The target was subunit D of a putative 1,2-phenylacetyl-CoA epoxidase, with the sequence: MVTATALETELLELAGSVPDPELPVLTLQELGVVRAVRLHGPGTVEVELTPTYTGCPAIEAMSVDIERVLRAHGMHEVTVRTVLSPAWTTDDISAEGRRKLREFGIAPPRVRAASGPVPLTLGPTRPADTPTADAPTGDATIEPVRCPHCGSADTELLSRFSSTACKALRRCLACREPFDHFKEL

The starting design was a 67-residue minibinder: QSIEELIEEARRKSRELLEKGEYKEARRYLREGLRRIAREGSDENFIRFAIIAFKEGGYAEALRRAQ

Predicted starting complex, target first:
């Protein structure tokens, strides 16, 4: 049986506690970008980060912050390595990260991971207007983007891009509040 | 007052608050301005202001975290 050392677990938690420089309401753990922490000897540690998009300049700032935190914890040789595979997706954002996004007024990306396959069975929904059972894409049945302020599903897209390309601007039709939506990848 | 003037005023005021370390106040100022324009302005002006307001709010949060 192979187990992570208690120290590796502790270092992973420390690296994960660093805030995302582009979205500081989330930690790196919550964003899901810290892939691994490995000890290579006394005081020697390697951290693997994945970027949220190709060429992300925030990766350098993350690396600097991680090095600082781990050195303060007694590591004298810290290497932060960027890993590109598997690619980061918005499903990597934790449940706590999604909760914090909502609290900050950002609708989190919808989760694509289902506990099982999407069933093709038709409930008491509208079979009269439904095409044959050779099914449209599952995307059309995925949960709507909800207002992070009031929870209403009745929201409209105002702009495909907001302050960054990874976010869209929406408005709630129930409470009238505008909000950013962290778009799915 | 033109939307361009409102945007520049919002940037100036939010940055002034940030220089004083008043990060929550800067975010609140931007959010209140956004709500006012939502009630009074065109959809295009609302979108333009909203993009700036959320950018400045994110900048304010980044500065708060950097302490």
């Amino acid at each position: 049986m192979v187990t992570a050392t208690a120290l590796e677990t502790e270092l992973l938690e420390l690296a994960g506690s660093v805030p995302d420089p582009e979205l500081p309401v989330l930690t790196l753990q919550e964003l899901g970008v810290v892939r691994a922490v490995r000890l290579h000897g006394p005081g020697t540690v390697e951290v693997e980060l994945t970027p949220t998009y190709t060429g992300c300049p925030a990766i350098e700032a993350m690396s600097v912050d991680i090095e600082r935190v781990l050195r303060a914890h007694g590591m004298h040789e810290v290497t932060v390595r960027t890993v590109l595979s598997p690619a980061w997706t918005t499903d990597d954002i934790s449940a706590e990260g999604r909760r914090k996004l909502r609290e900050f007024g950002i609708a989190p990306p919808r989760v694509r991971a289902a506990s099982g396959p999407v069933p093709l069975t038709l409930g008491p929904t509208r079979p009269a207007d439904t095409p044959t059972a050779d099914a449209p894409t599952g995307d059309a049945t995925i949960e709507p983007v909800r207002c992070p302020h009031c929870g209403s599903a009745d929201t409209e897209l105002l702009s495909r891009f907001s302050s960054t390309a990874c976010k869209a601007l929406r408005r709630c039709l129930a409470c009238r509040e505008p909000f950013d939506h962290f778009k799915e990848l | 007052q033109s939307i361009e003037e409102l945007i520049e005023e919002a940037r100036r005021k939010s940055r002034e608050l940030l220089e004083k370390g008043e990060y929550k106040e800067a975010r609140r100022y931007l959010r209140e301005g956004l709500r006012r324009i939502a009630r009074e302005g065109s959809d295009e002006n609302f979108i333009r202001f909203a993009i700036i307001a959320f950018k400045e709010g994110g900048y304010a949060e980044a500065l708060r975290r950097a302490q």

The site combined target strands bearing L158, L169, R171 and E177 to D180 with neighbouring loops and the helical residue F104. The binder covered it mainly with helix 3, supported by helix 2. All structures and outcomes were computed, and none was measured experimentally. Each round modified the parent sequence, meaning the best design up to that point.

Round 1 combined I51->G and E61->V in helix 3, where the original residues lay against target S162 and F104, respectively. Relative to the parent sequence, the predicted interaction was weaker. No reliable pose emerged; glycine may have cost both packing and helix stability, but the two effects were not separated.

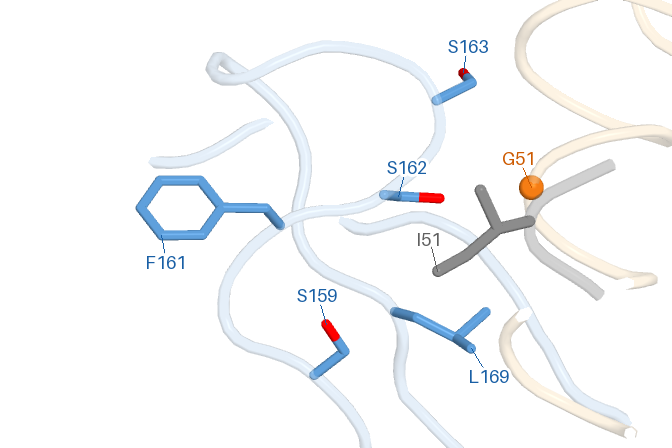
I51->G overlaid on the parent pose, with the old side chain gray, the new residue orange and target S162, S163 and L169 blue. Here and below, any dashes link polar atoms that lie close in one sampled model; the text goes by what most predictions agree on, which may be fewer bonds.

Round 2 introduced L34->Y in helix 2, replacing a leucine that rested on target P178. The modelled complex showed impaired binding. The variant could not be placed with confidence, and the larger ring may have been hard to accommodate in this parent sequence.

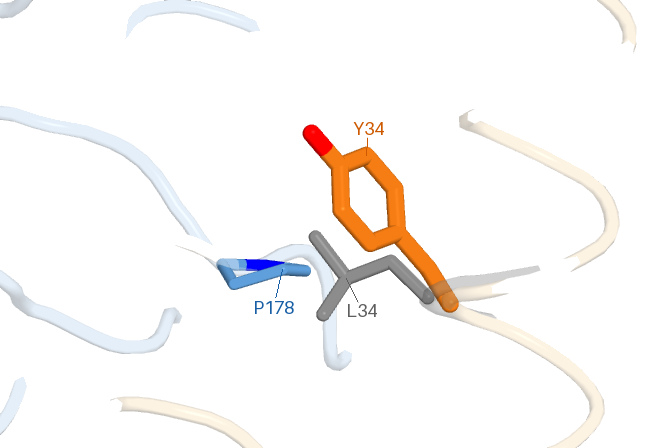
L34->Y overlaid on the parent pose, beside target P178.

In round 3, R31->Y replaced a helix 2 arginine that only grazed target H149 and E177. The predicted consequence for complex formation was a loss. The pose was uncertain, although a flexible cation plausibly suited the acidic E177 better than a rigid ring.

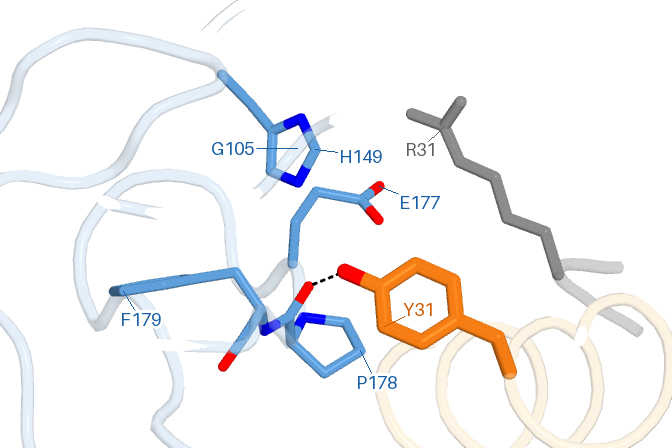
R31->Y with target H149, E177 and P178.

Round 4 tested F46->M in helix 3, where phenylalanine contacted target L158, R171 and P178. The modelled grip tightened greatly, and the variant became the parent sequence. Methionine retained R171, while binder I51 gained contact with target S163 and binder E61 with target V25. A slimmer, flexible side chain probably let the helix settle more favourably.

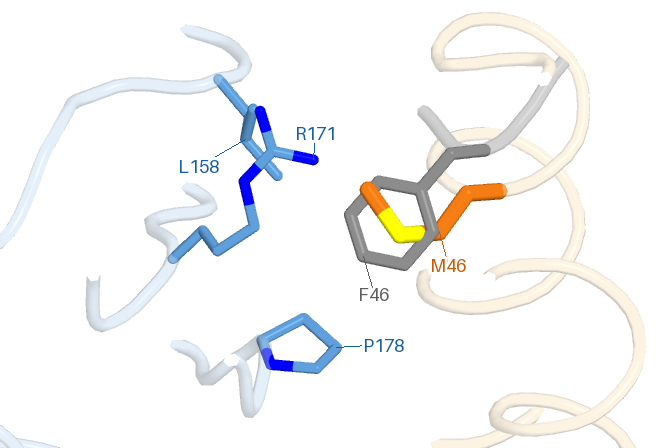
F46->M with target L158, R171 and P178.

Round 5 paired R27->K in helix 2 with D43->E in helix 3. The arginine had leaned on target F104 and hydrogen-bonded to its backbone, and the aspartate had formed a salt bridge with target R171. The variant was predicted to bind worse. Lysine scarcely reached F104, while glutamate kept the bridge and touched target L158 but approached target E156. Either the missing hydrogen bond or charge repulsion could have been responsible.

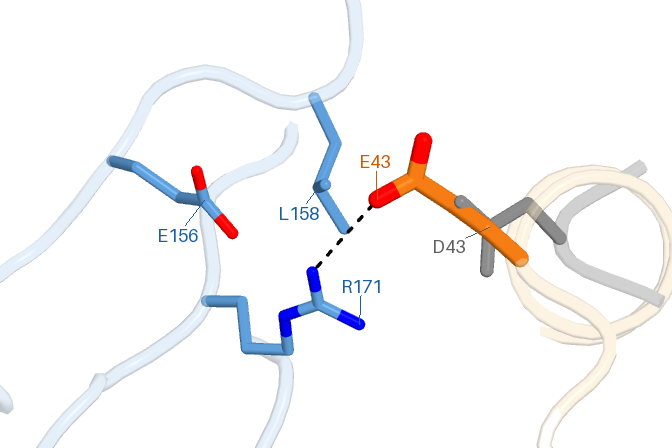
D43->E with target E156, L158 and R171.

Round 6 applied L34->Y, at the contact with target P178, to the parent sequence carrying M46. The computed outcome for engagement was a large loss. No dependable pose was obtained, leaving the cause unresolved.

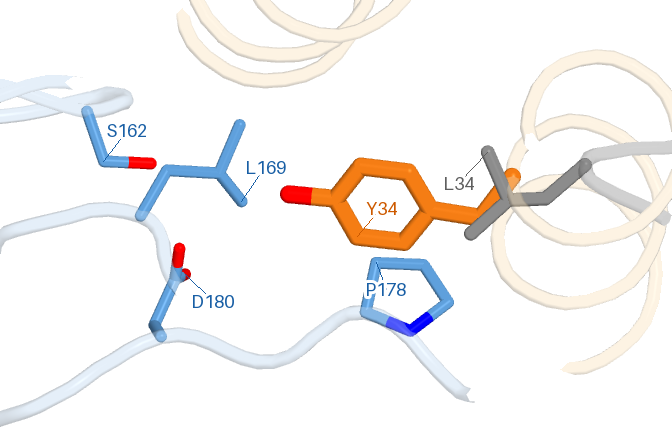
L34->Y with target L169, P178 and D180.

In round 7, R27->E reversed the charge of the residue bonded to the backbone of target F104. The predicted interaction became much weaker. The binding geometry was unresolved, but glutamate cannot donate a side-chain hydrogen bond to a carbonyl. Together with the lysine variant, this suggested a need for arginine's reach and donor groups.

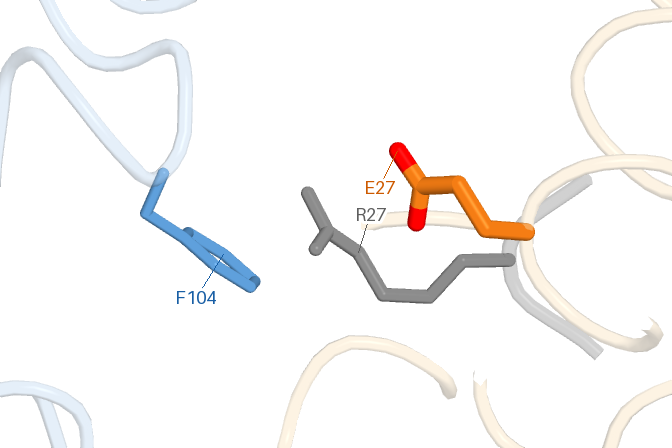
R27->E overlaid on the parent pose, beside target F104.

Round 8 made the replacement R31->T, at an arginine that now formed a salt bridge with target E177. Modelled binding was severely impaired. No convincing pose was found; threonine was probably too short to reach E177, and its branched side chain is also unfavourable in helices.

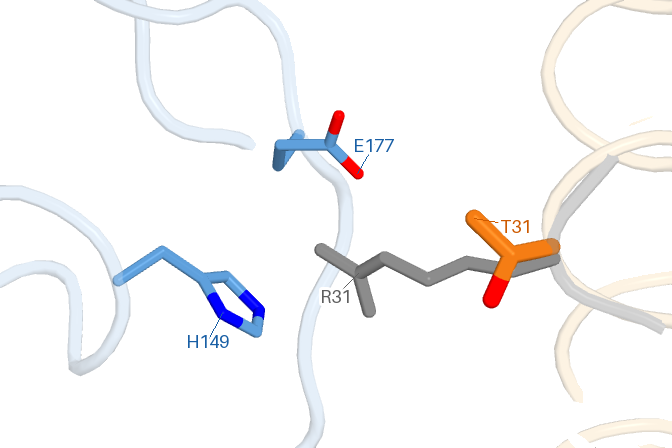
R31->T overlaid on the parent pose, near target H149 and E177.

Round 9 combined F54->L and G58->Y in helix 3. The phenylalanine had contacted target L169, P178, F179 and D180, whereas the glycine only brushed target F104. A gain in complex formation was predicted, and both replacements were carried forward. Leucine kept only F179, while tyrosine lay against target L23, I106 and D180 and hydrogen-bonded to D180. The new ring may have filled vacant space as leucine made room, but neither replacement was tested alone.

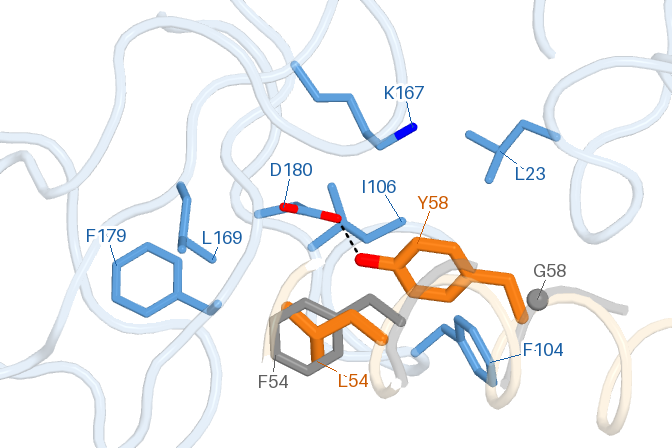
F54->L and G58->Y with target L23, I106, F179 and D180.

Round 10 placed L34->Y, facing target P178, in the parent sequence now carrying L54 and Y58. The predicted grip tightened, and tyrosine was retained. It still rested on P178, which binder L54 now also reached. Binder R31 traded its salt bridge with target E177 for simple contact, binder D43 lost its bridge to target R171, and binder Y58 left target L23. Since the same replacement had lost in rounds 2 and 6, its benefit apparently depended on the round 9 pair, perhaps through reduced crowding around P178.

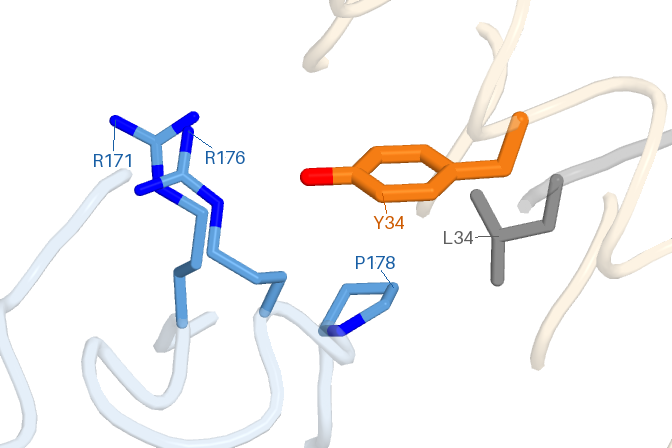
L34->Y with target R171, R176 and P178.

Round 11 joined A38->E, at a helix 2 position without a persistent contact, to I51->F, where isoleucine touched target S162 and S163. The variant was computed to bind less well. Glutamate nevertheless formed salt bridges with target R171 and R176, and binder R35 gained a hydrogen bond to the backbone of target C175. Phenylalanine kept S162 but exchanged S163 for target L169. These contacts did not explain the loss.

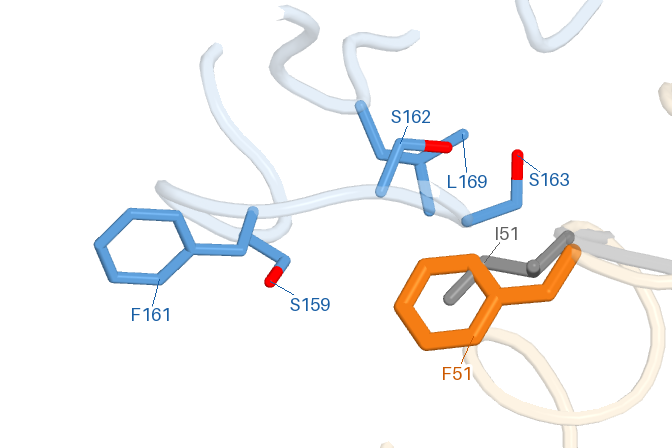
I51->F with target S162, S163 and L169.

In round 12, L54->Y replaced the leucine seated on target P178 and F179. Predicted engagement fell sharply. The variant had no well-defined pose, and a bulky ring with a polar tip probably fitted poorly in this space.

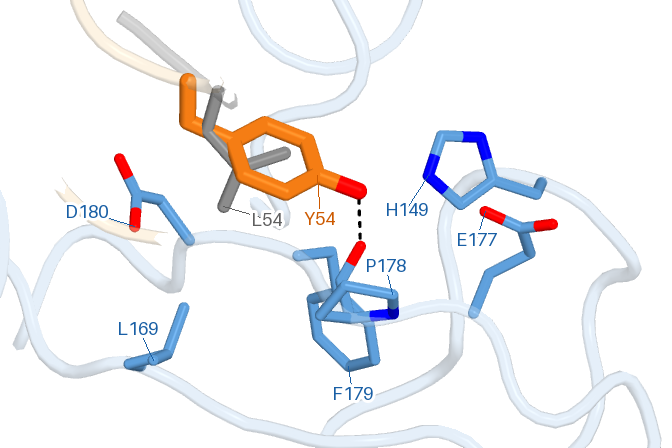
L54->Y with target P178, F179 and D180.

Round 13 tested A62->L in helix 3, where alanine made marginal contact with target F104. The predicted interaction was about as strong as before, and the parent sequence was kept. Leucine reached target P24 and F104, suggesting that extra nonpolar contact at this edge was worth little.

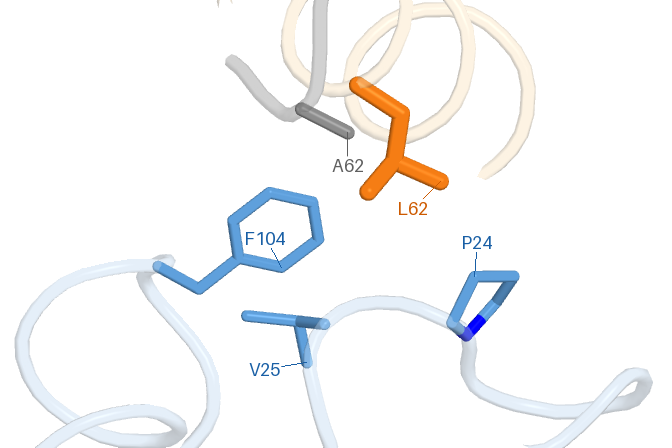
A62->L with target P24, V25 and F104.

Round 14 introduced a charge through L54->R, at the contact with target P178 and F179. The modelled complex showed greatly impaired binding. The binder shifted, and arginine instead hydrogen-bonded to the backbone of target F104 and G105. Its charged group presumably could not substitute for leucine's nonpolar packing.

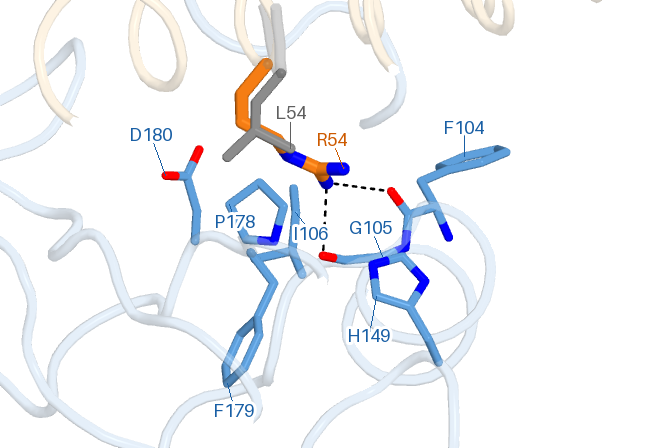
L54->R with target F104, G105, P178 and F179.

In round 15, A50->L enlarged a helix 3 residue that sat against target L169 and P178. The result was a large predicted loss in complex formation. Leucine kept both partners and binder A62 gained target P24, but binder R31 lost target E177 and binder L54 lost P178. The added bulk probably wedged the surfaces apart.

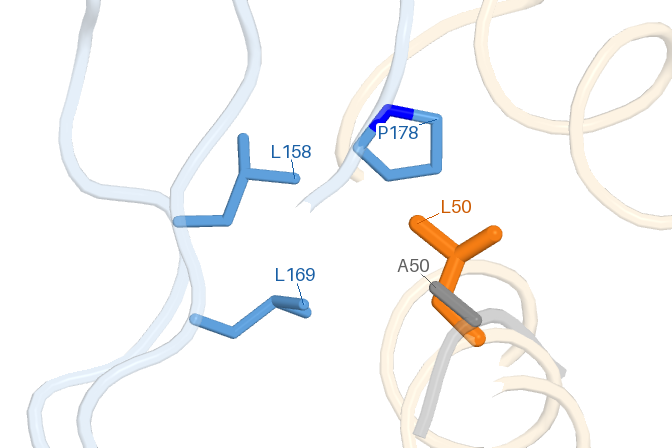
A50->L with target L158, L169 and P178.

Round 16 examined R65->Q near the end of helix 3, where arginine formed a salt bridge with target E103 and touched target F104. The modelled grip neither tightened nor loosened appreciably, so arginine stayed. Glutamine kept only F104, while binder R31 regained its bridge to target E177. The E103 bridge thus appeared dispensable or compensated.

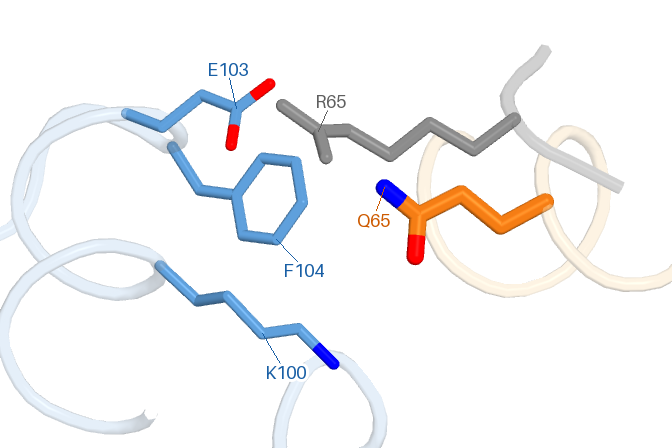
R65->Q with target K100, E103 and F104.

Round 17 combined R31->H, at the contact with target E177, and A50->Y, facing target L169 and P178. The variant was predicted to bind far worse. It could not be positioned reliably. Both reduced reach at binder position 31 and crowding at 50 were plausible, given the earlier single replacements.

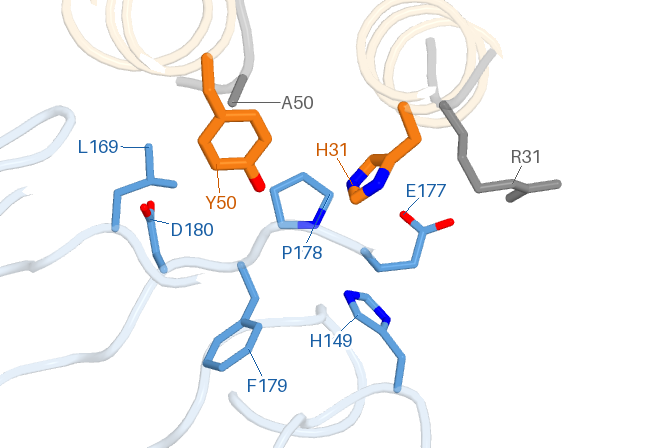
A50->Y and R31->H with target L169, E177 and P178.

Round 18 paired R35->P, replacing a helix 2 arginine salt-bridged to target E177, with A50->E, at the alanine against target L169 and P178. The computed outcome was a large loss of engagement. No trustworthy pose resulted. Proline could have disrupted the helix while removing the bridge, and glutamate could have forced charge into a tight nonpolar contact.

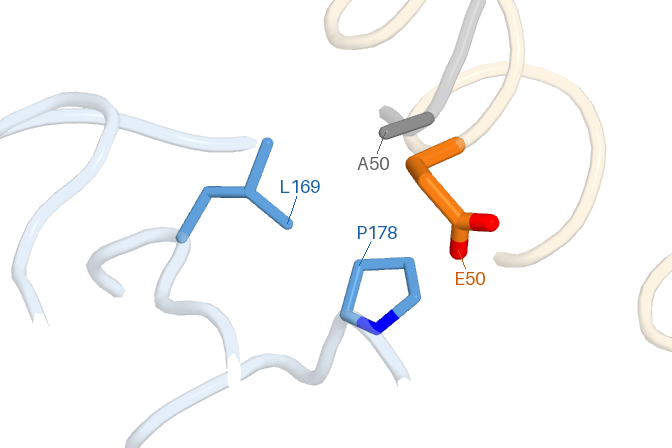
A50->E with target L169 and P178.

The best design overall was that of round 10, which carried L34->Y, F46->M, F54->L and G58->Y and was predicted to bind far better than the start. Its sequence was: QSIEELIEEARRKSRELLEKGEYKEARRYLREGYRRIAREGSDENMIRFAIIALKEGYYAEALRRAQ

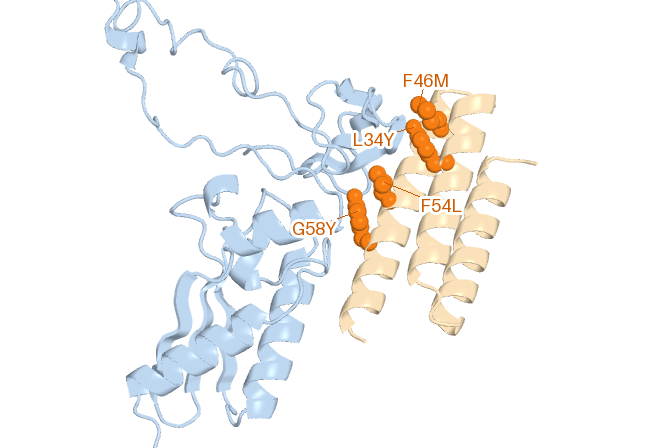
The final complex, with the target pale blue, the binder pale orange and the side chains differing from the start as orange spheres.

Taken together, the predictions favoured a close nonpolar fit of helix 3 against target L158, L169, P178 and F179. In the binder, this meant flexible methionine at 46, small alanine at 50 and leucine at 54, alongside the retained isoleucines at 47 and 51. Tyrosine at 58, introduced with that leucine, reached target I106 and D180, and tyrosine at 34 was favoured over leucine only once that pair was present. On helix 2, the models preferred arginine at 27, near target F104, and at 31 and less certainly 35, near target E177. Binder positions 62 and 65 tolerated the replacements tried. The predictions disfavoured larger residues at 50, tyrosine or arginine at 54, and shorter substitutes for the helix 2 arginines, and they did not reliably reward additional salt bridges or peripheral contacts.